Researcher: A loop glutamine of the ribonuclease P protein component touches both chains of our starting antibody Fv.

The target is: MLTRVRRITASKDFRRVYRAGHKVSGKLLKLYHLVNQQPYTRFGYSISKKVGKAVKRNRLKRRLREICRQHLASFHPGLDVVIVAREQAVEAPYEELEKEVLNLGRWGKILVNRESEIID

The starting Fv is: VH: EVQLVQSGAEVKKPGSSVKVSCKASGGIFSNYAYSWVRQAPGQGLEWMGVIIPLWDYTNYAQKFQGRVTITADESTSTAYMELSSLRSEDTAVYYCARSRGSPARFYAIGYWGQGTLVTVSS VL: NFMLTQPHSVSESPGKTVTISCTRSSGSIGRHLVQWYQQRPGSAPTTVIYDNNKRASGVPDRFSGSIDSSSNSASLTISGLKTEDEADYYCQSVGDYDEGIVFGGGTKLTVL

Predicted complex (target, then binder):
Amino acid sequence: MLTRVRRITASKDFRRVYRAGHKVSGKLLKLYHLVNQQPYTRFGYSISKKVGKAVKRNRLKRRLREICRQHLASFHPGLDVVIVAREQAVEAPYEELEKEVLNLGRWGKILVNRESEIID
Amino acid sequence: EVQLVQSGAEVKKPGSSVKVSCKASGGIFSNYAYSWVRQAPGQGLEWMGVIIPLWDYTNYAQKFQGRVTITADESTSTAYMELSSLRSEDTAVYYCARSRGSPARFYAIGYWGQGTLVTVSS
Amino acid sequence: NFMLTQPHSVSESPGKTVTISCTRSSGSIGRHLVQWYQQRPGSAPTTVIYDNNKRASGVPDRFSGSIDSSSNSASLTISGLKTEDEADYYCQSVGDYDEGIVFGGGTKLTVL
């Protein structure tokens, strides 16, 4: 329950994030983010066919989903976040994927820090 | 203590523009979201738009898209709303409103300014 | 976009309980959080309830908010009604993405 990750599933929602969102790029992944005005963050994963065969793409998607699930509490709520895999991501170690997801989140300034708990 | 102090009442002619200010105190200015809400005489509340400075985010109600501009100046702790091409039906009290400056929280308004009456008449 | 529909007016006697409804026209009421605002004549609104059912600072515990998914509505309930509760009450929610903050039409509460 507390670890439930919500997903972006509709094609129109992916297109909106690409069109209107902010982009941060790394060696293995690209990350797009857009305010969604909901109390929770949603994650979408985009892994093109050129990254590899279906078995490898499905494995990579599962690993990215697990990384986002493990670190859900680190992300600000209220965002649509799309993670786009580069070709180098398919053979990358899990720990390198994890590090890059967090680095992109930090560079995109979408990670919660302790000072973000300040009053209103 | 939190205060949102708005600029004074204005009388405007049709076709002109108005820019209402909202000086905020209490907390770090850029950590909050600032909405503008108007109320025509005898009518309900109507949201016009919001700015969330830290997220580089603005959103305008469709009705006002193209006529409204909402800005924020951290150096003076002041938010602004400018409405152009004024018509008589734009006569209203304009409120600024403050909420937490995050994507998931900006819609829960915590504090309201005193309101600014804008009268549009020929 | 969606609308929030409230009764135009409600009235009740001091000491009694009143409930003001707020029905969402499209999309689920439970997908977004609902706020309630009080506005006395000649005054700016003040927040009474946020996040469906949380009271703003200084708001008496006789004010409560709730959500009913089956009727796709939110409710503000005021028990132990007092004459100072006489005001206009607005519910408010938010839409997806480019859709912004939406207020209900408002309810005039008269305390007789």

Modeller: That is Gln37. Target residues carry no prefix, while H: and L: mark the heavy and light chains, each numbered sequentially. All structures and outcomes here come from computation rather than experiment. Each design is built on and compared with the best so far, called the reference.

Researcher: What does H:p.Trp55Lys do in CDR-H2?

Modeller: It ranks worse. The tryptophan lies against His76, Leu79 and Ile110, and with lysine no reliable binding mode emerges. A flexible, charged side chain is probably a poor cover for this largely nonpolar patch.

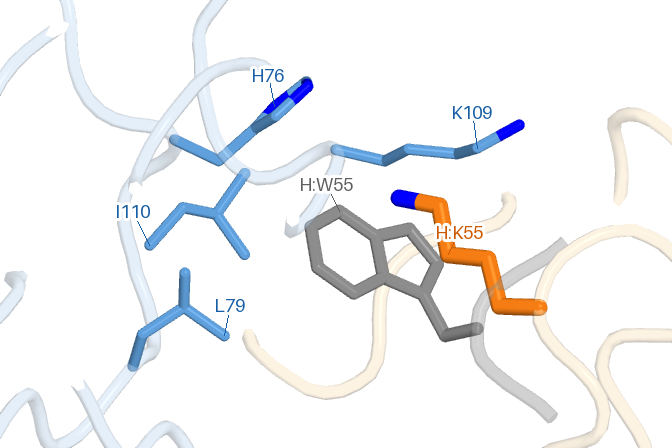
H:p.Trp55Lys is overlaid on the reference pose, with the old side chain gray, the new one orange, and target residues His76, Leu79, Lys109 and Ile110 blue. Here and below, any dashes link polar atoms that lie close in one sampled model; the description keeps to bonds found in a majority of the models.

Researcher: And L:p.Asp96Tyr, in CDR-L3?

Modeller: That ranks better and becomes the reference. Aspartate hydrogen-bonds to Gln38, whereas tyrosine rests against Gln38 and Arg42 and hydrogen-bonds to Tyr40. The ring plausibly adds buried surface while keeping a polar tip. Nearby, L:Arg31 and L:His32 gain hydrogen bonds, although L:Arg31 also approaches the similarly charged Arg6.

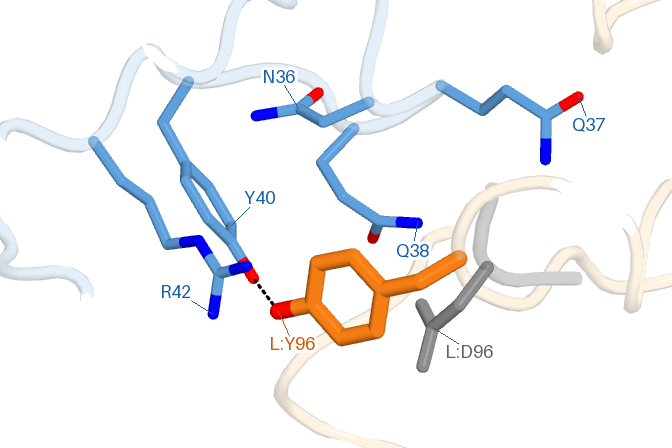
L:p.Asp96Tyr is shown with Gln38, Tyr40 and Arg42.

Researcher: What about changing both CDR3 loops, with H:p.Phe106Tyr and L:p.Gly95Leu?

Modeller: The pair ranks far worse. In the reference, H:Phe106 contacts Gln37, and L:Gly95 makes backbone hydrogen bonds to Gln37 and Gln38. The variant cannot be placed with confidence. Added bulk may crowd this target loop, but either mutation could be responsible.

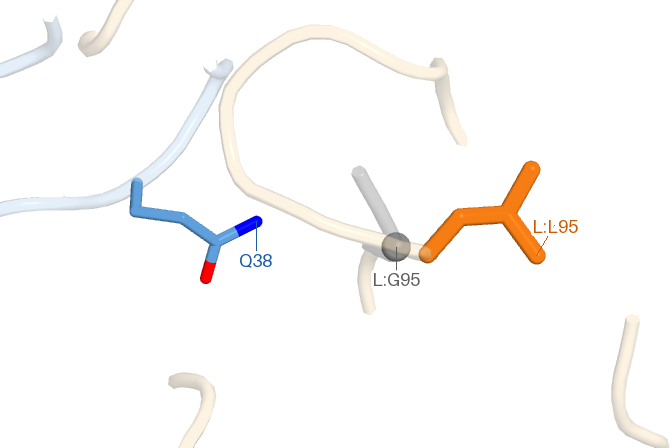
L:p.Gly95Leu is overlaid on the reference pose beside Gln38.

Researcher: How does H:p.Arg100Pro in CDR-H3 fare with the reversion L:p.Tyr96Asp?

Modeller: It ranks about the same, so the reference stays. Proline trades a salt bridge with Asp120 for packing against Ile119, while aspartate gives up the tyrosine's contacts for its old hydrogen bond to Gln38. The two effects may offset each other.

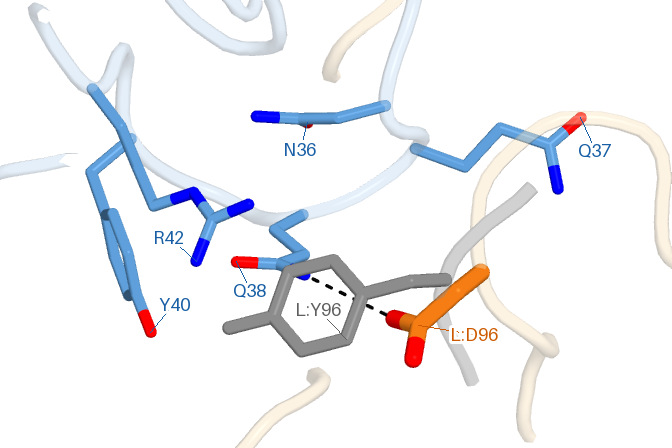
L:p.Tyr96Asp is shown near Gln38, Tyr40 and Arg42.

Researcher: Take L:p.Arg31Ser in CDR-L1 with L:p.Gly100Phe in CDR-L3.

Modeller: This design ranks far worse, with no dependable pose. L:Arg31 sits near Arg6 and makes a backbone hydrogen bond to Tyr40, while L:Gly100 only grazes Gln37. Serine should ease the charge repulsion, so a ring replacing glycine is a plausible culprit, though the effects are not separated.

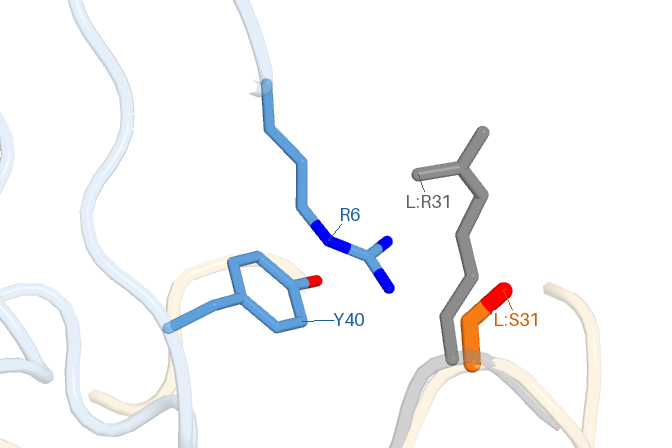
L:p.Arg31Ser is superimposed on the reference pose near Arg6 and Tyr40.

Researcher: What happens with L:p.His32Asn in CDR-L1, plus L:p.Tyr96Asp?

Modeller: Together they rank far worse. Both replaced rings lie against Gln38, the histidine also hydrogen-bonding to it, and without them the docking is uncertain. Since L:Asp96 is tolerated in earlier designs, I suspect the smaller asparagine or the combined loss.

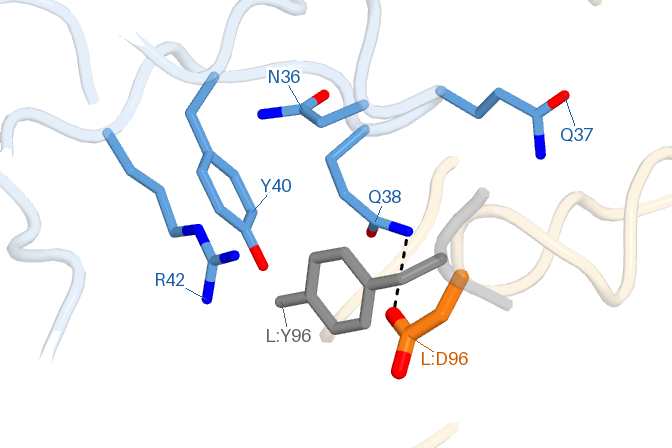
L:p.Tyr96Asp appears with Gln37, Gln38, Tyr40 and Arg42.

Researcher: And H:p.Trp55Leu with H:p.Phe106Asn?

Modeller: They rank far worse and yield no trustworthy complex. One aromatic covers His76 and Leu79, the other Gln37. Leucine is nonpolar but smaller, and asparagine is small and polar, so packing probably suffers at one or both patches.

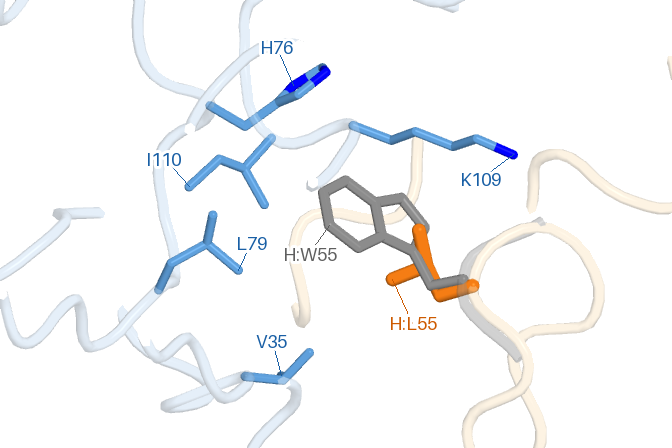
H:p.Trp55Leu is overlaid on the reference pose near His76, Leu79 and Ile110.

Researcher: What does H:p.Phe106Tyr do alone?

Modeller: Even alone, it ranks far worse. Only a hydroxyl is added to the ring beside Gln37, yet the placement becomes unreliable. In this reference's geometry, that hydroxyl may lack room or a hydrogen-bond partner.

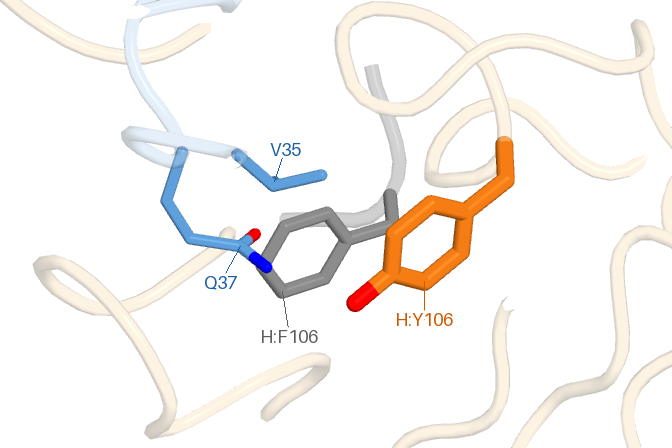
H:p.Phe106Tyr is shown beside Val35 and Gln37.

Researcher: How about the neighboring pair L:p.Gly95Ala and L:p.Tyr96Asp?

Modeller: This combination ranks far worse, and its position on the target is unclear. The glycine backbone bonds to Gln37 and Gln38, so even a methyl group might obstruct that close approach or alter the loop's shape. Losing the tyrosine's packing against Gln38 and Arg42 may also contribute.

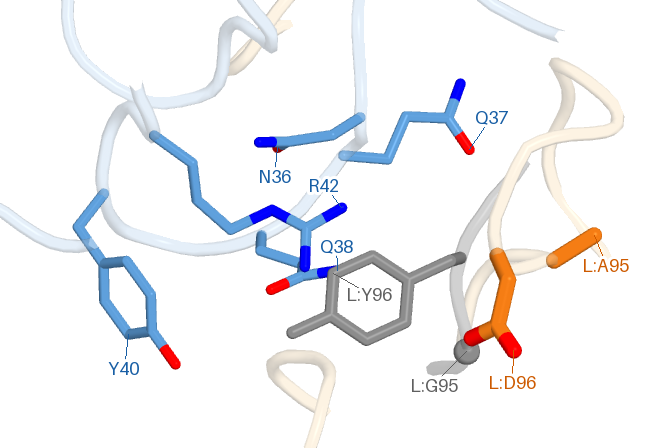
L:p.Gly95Ala and L:p.Tyr96Asp appear with Gln37, Gln38, Tyr40 and Arg42.

Researcher: And L:p.His32Tyr by itself?

Modeller: That too ranks far worse. Histidine both contacts and hydrogen-bonds to Gln38, whereas tyrosine leaves no convincing arrangement to inspect. Taken with the L:Asn32 design, this suggests that the present pose suits histidine's size and bonding geometry.

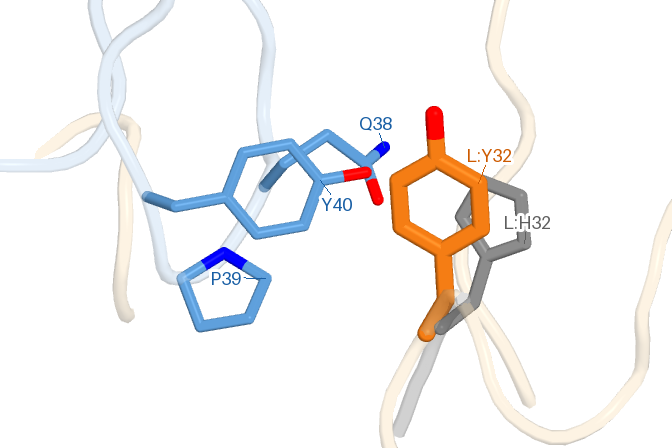
L:p.His32Tyr is superimposed on the reference pose by Gln38, Pro39 and Tyr40.

Researcher: What comes of H:p.Tyr34Phe in CDR-H1 with H:p.Arg100Tyr?

Modeller: The design ranks better, and both mutations carry forward. Neither new residue holds a steady target contact, and the Asp120 salt bridge goes. The pose shifts, however: H:Leu54 meets Lys109, and H:Trp55 gains packing with Val35 and a backbone hydrogen bond to His22. Meanwhile H:Tyr57 releases Gln37, and H:Pro103 leaves Val35 and Gly78. The benefit seems indirect, and the contacts do not show which mutation causes it.

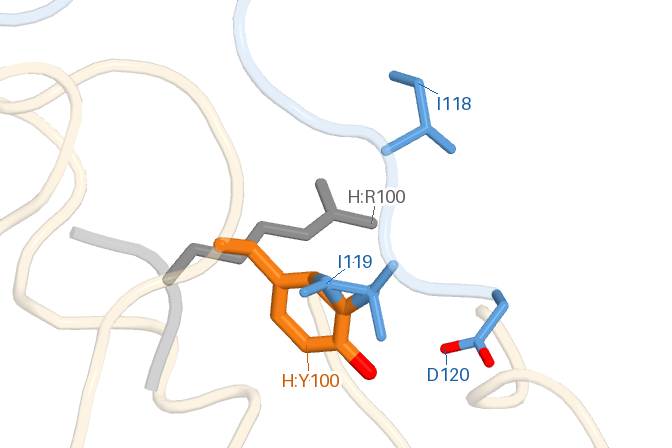
H:p.Arg100Tyr is shown with Ile118, Ile119 and Asp120.

Researcher: On this reference, what do H:p.Phe106Tyr and L:p.His32Tyr do together?

Modeller: They rank better, and both are kept. H:Tyr106 retains the phenylalanine's packing against Val35 and Gln37 and adds a hydrogen bond to Gln37. L:Tyr32 exchanges histidine's hydrogen bond to Gln38 for packing against both glutamines. Elsewhere, L:Arg31 gains a backbone bond to Gln38 and L:Asp98 a salt bridge with Arg16, while L:Gly95 loses its bond to Gln37.

Each tyrosine alone ranks far worse on the earlier reference. The shifted pose may make room for them, or they may need each other; these designs cannot distinguish the two explanations.

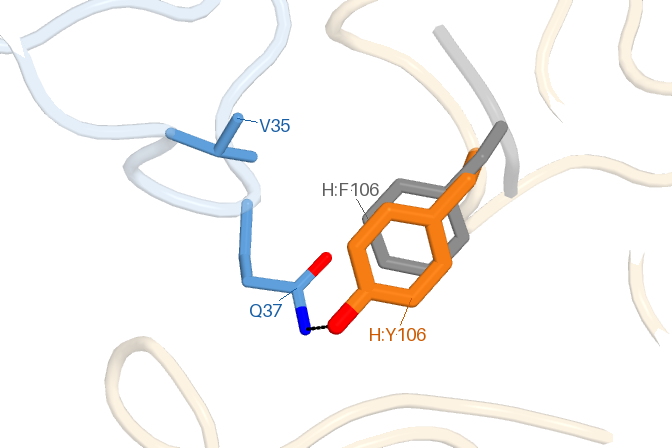
H:p.Phe106Tyr appears next to Val35 and Gln37.

Researcher: Consider H:p.Asn31Thr and L:p.Arg31Leu, one in each CDR1.

Modeller: The result ranks worse. The asparagine lies against Ser116 and Ile118 and hydrogen-bonds to the backbone of Glu117, whereas threonine merely brushes the first two. Leucine preserves the arginine's backbone bond to Gln38, and L:Gly95 regains its bond to Gln37. The visible loss is thus on the heavy chain, where threonine may lack the amide's reach, though neither mutation is isolated.

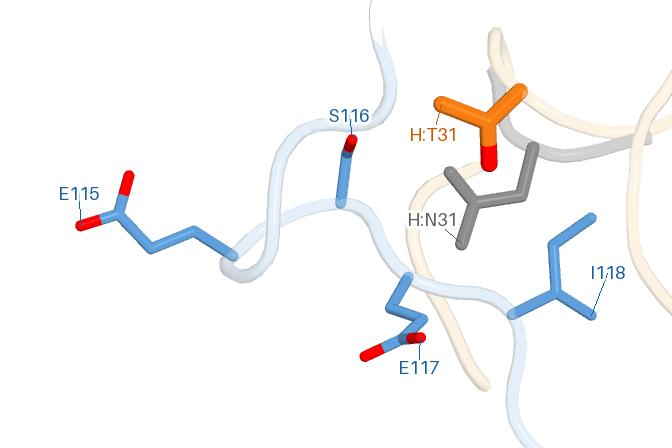
H:p.Asn31Thr is shown alongside Ser116, Glu117 and Ile118.

Researcher: What about H:p.Tyr100Arg with H:p.Tyr107Lys, both in CDR-H3?

Modeller: That design ranks far worse. In the current reference, H:Tyr100 touches Asp120 and H:Tyr107 covers Gln37 and Gln38; the variant has no credible placement. Arginine is accommodated at H:100 in earlier designs, so I suspect the lost ring over the glutamines, although the reversion could also undo the pose shift.

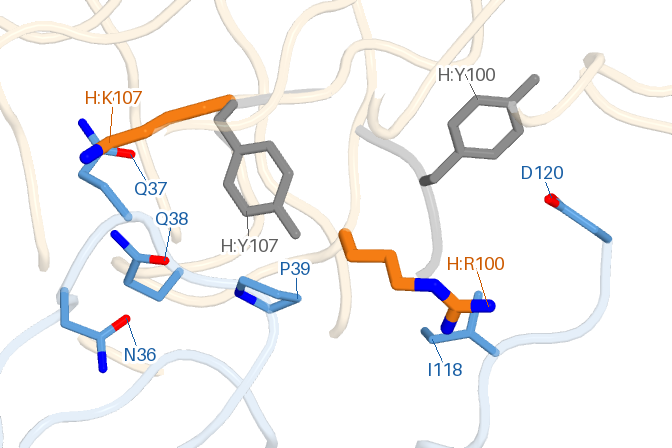
H:p.Tyr100Arg and H:p.Tyr107Lys are overlaid on the reference pose near Gln37, Gln38 and Asp120.

Researcher: And L:p.Tyr96Asp on its own?

Modeller: It ranks worse, so tyrosine stays. By now the ring rests against Lys12 and hydrogen-bonds to Asp13, on a target helix, while aspartate scarcely reaches Gln37. L:Tyr32 and L:Val94 also lose their packing with Gln37, and L:Arg31 its bond to Gln38. The tyrosine seems to help seat the surrounding light chain as well as making contacts of its own.

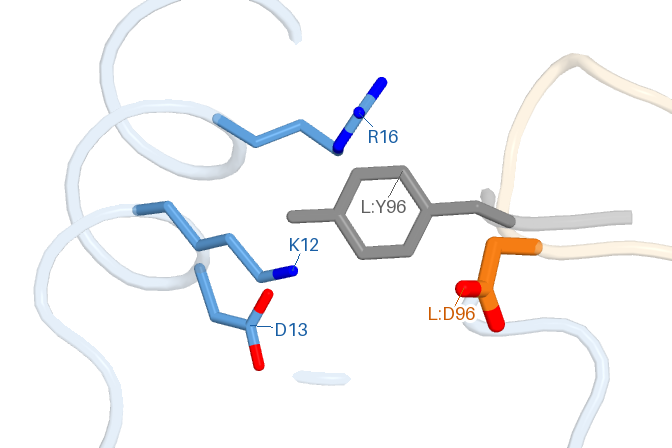
L:p.Tyr96Asp is shown with Lys12, Asp13 and Arg16.

Researcher: How do H:p.Gly101Asn and H:p.Arg105Leu fare in CDR-H3?

Modeller: They rank better and form the new reference. Arginine only skims Pro39 and Pro77, but leucine settles against both, and H:Tyr107 also gains contact with Pro39. H:Trp55 and H:Ala104 lose their packing with Val35. The glycine grazes Ile118, and the asparagine has no lasting partner. A nonpolar side chain meeting two proline rings is the likelier explanation, but the gain belongs to the pair.

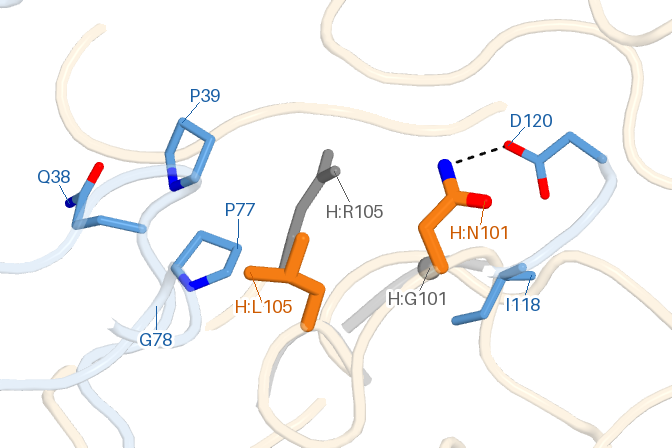
H:p.Arg105Leu and H:p.Gly101Asn appear with Pro39, Pro77 and Ile118.

Researcher: What follows from H:p.Tyr100Phe with H:p.Asn101His?

Modeller: The ranking is essentially unchanged, and the reference stands. Neither position keeps a steady hold on the target before or after, which probably explains why removing a hydroxyl and exchanging an amide for a ring matter so little.

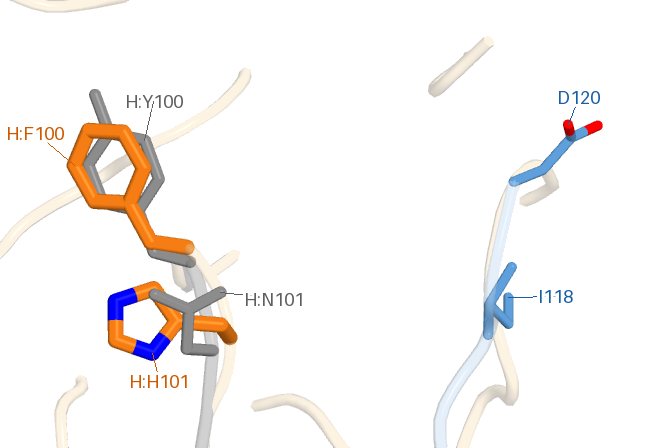
H:p.Tyr100Phe and H:p.Asn101His are shown with Ile118 and Asp120.

Researcher: Which design is best overall?

Modeller: The one that adds H:p.Gly101Asn and H:p.Arg105Leu. It also carries H:p.Tyr34Phe, H:p.Arg100Tyr, H:p.Phe106Tyr, L:p.His32Tyr and L:p.Asp96Tyr. It ranks far better than the start, and its interface is predicted with confidence.

Its sequence is: VH: EVQLVQSGAEVKKPGSSVKVSCKASGGIFSNYAFSWVRQAPGQGLEWMGVIIPLWDYTNYAQKFQGRVTITADESTSTAYMELSSLRSEDTAVYYCARSYNSPALYYAIGYWGQGTLVTVSS VL: NFMLTQPHSVSESPGKTVTISCTRSSGSIGRYLVQWYQQRPGSAPTTVIYDNNKRASGVPDRFSGSIDSSSNSASLTISGLKTEDEADYYCQSVGYYDEGIVFGGGTKLTVL

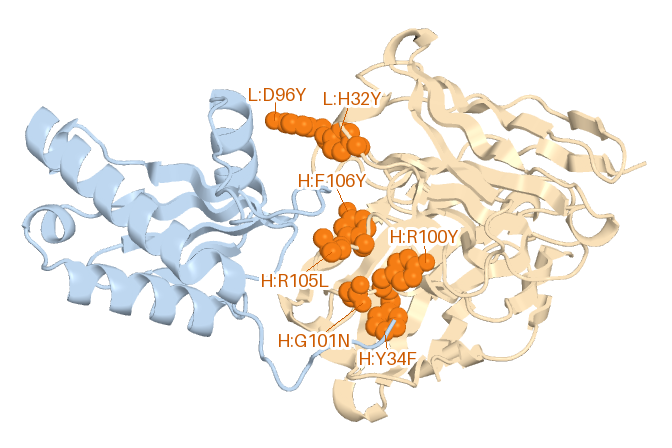
The final complex has the target in pale blue and the binder in pale orange, with side chains that differ from the start as orange spheres.

Researcher: So what does this target want from a binder?

Modeller: The predictions favor aromatic rings around the loop from Gln37 to Pro39, supplied by H:Tyr106, H:Tyr107 and L:Tyr32, with nonpolar H:Leu105 against Pro39 and Pro77. The tyrosines at H:106 and L:32 are favored only as a pair in the shifted pose.

Two further patches flank that loop in the model. A large aromatic, H:Trp55, covers His33, Leu79, Lys109 and Ile110. On the light chain, L:Tyr96 and L:Tyr97 lie against the helix bearing Asp13 and Arg16, with L:Tyr97 hydrogen-bonding to Arg42 and Asp80, and acidic L:Asp98 pairing with Arg16. Those last two binder residues are never varied, so their value is inferred from contacts alone.

The predictions disfavor lysine at H:55 and aspartate at L:96. On the weaker evidence of paired mutations, they also favor keeping the glycines at L:95 and L:100 and the amide at H:31, and avoiding small polar or charged replacements for the rings around Gln37 and Gln38.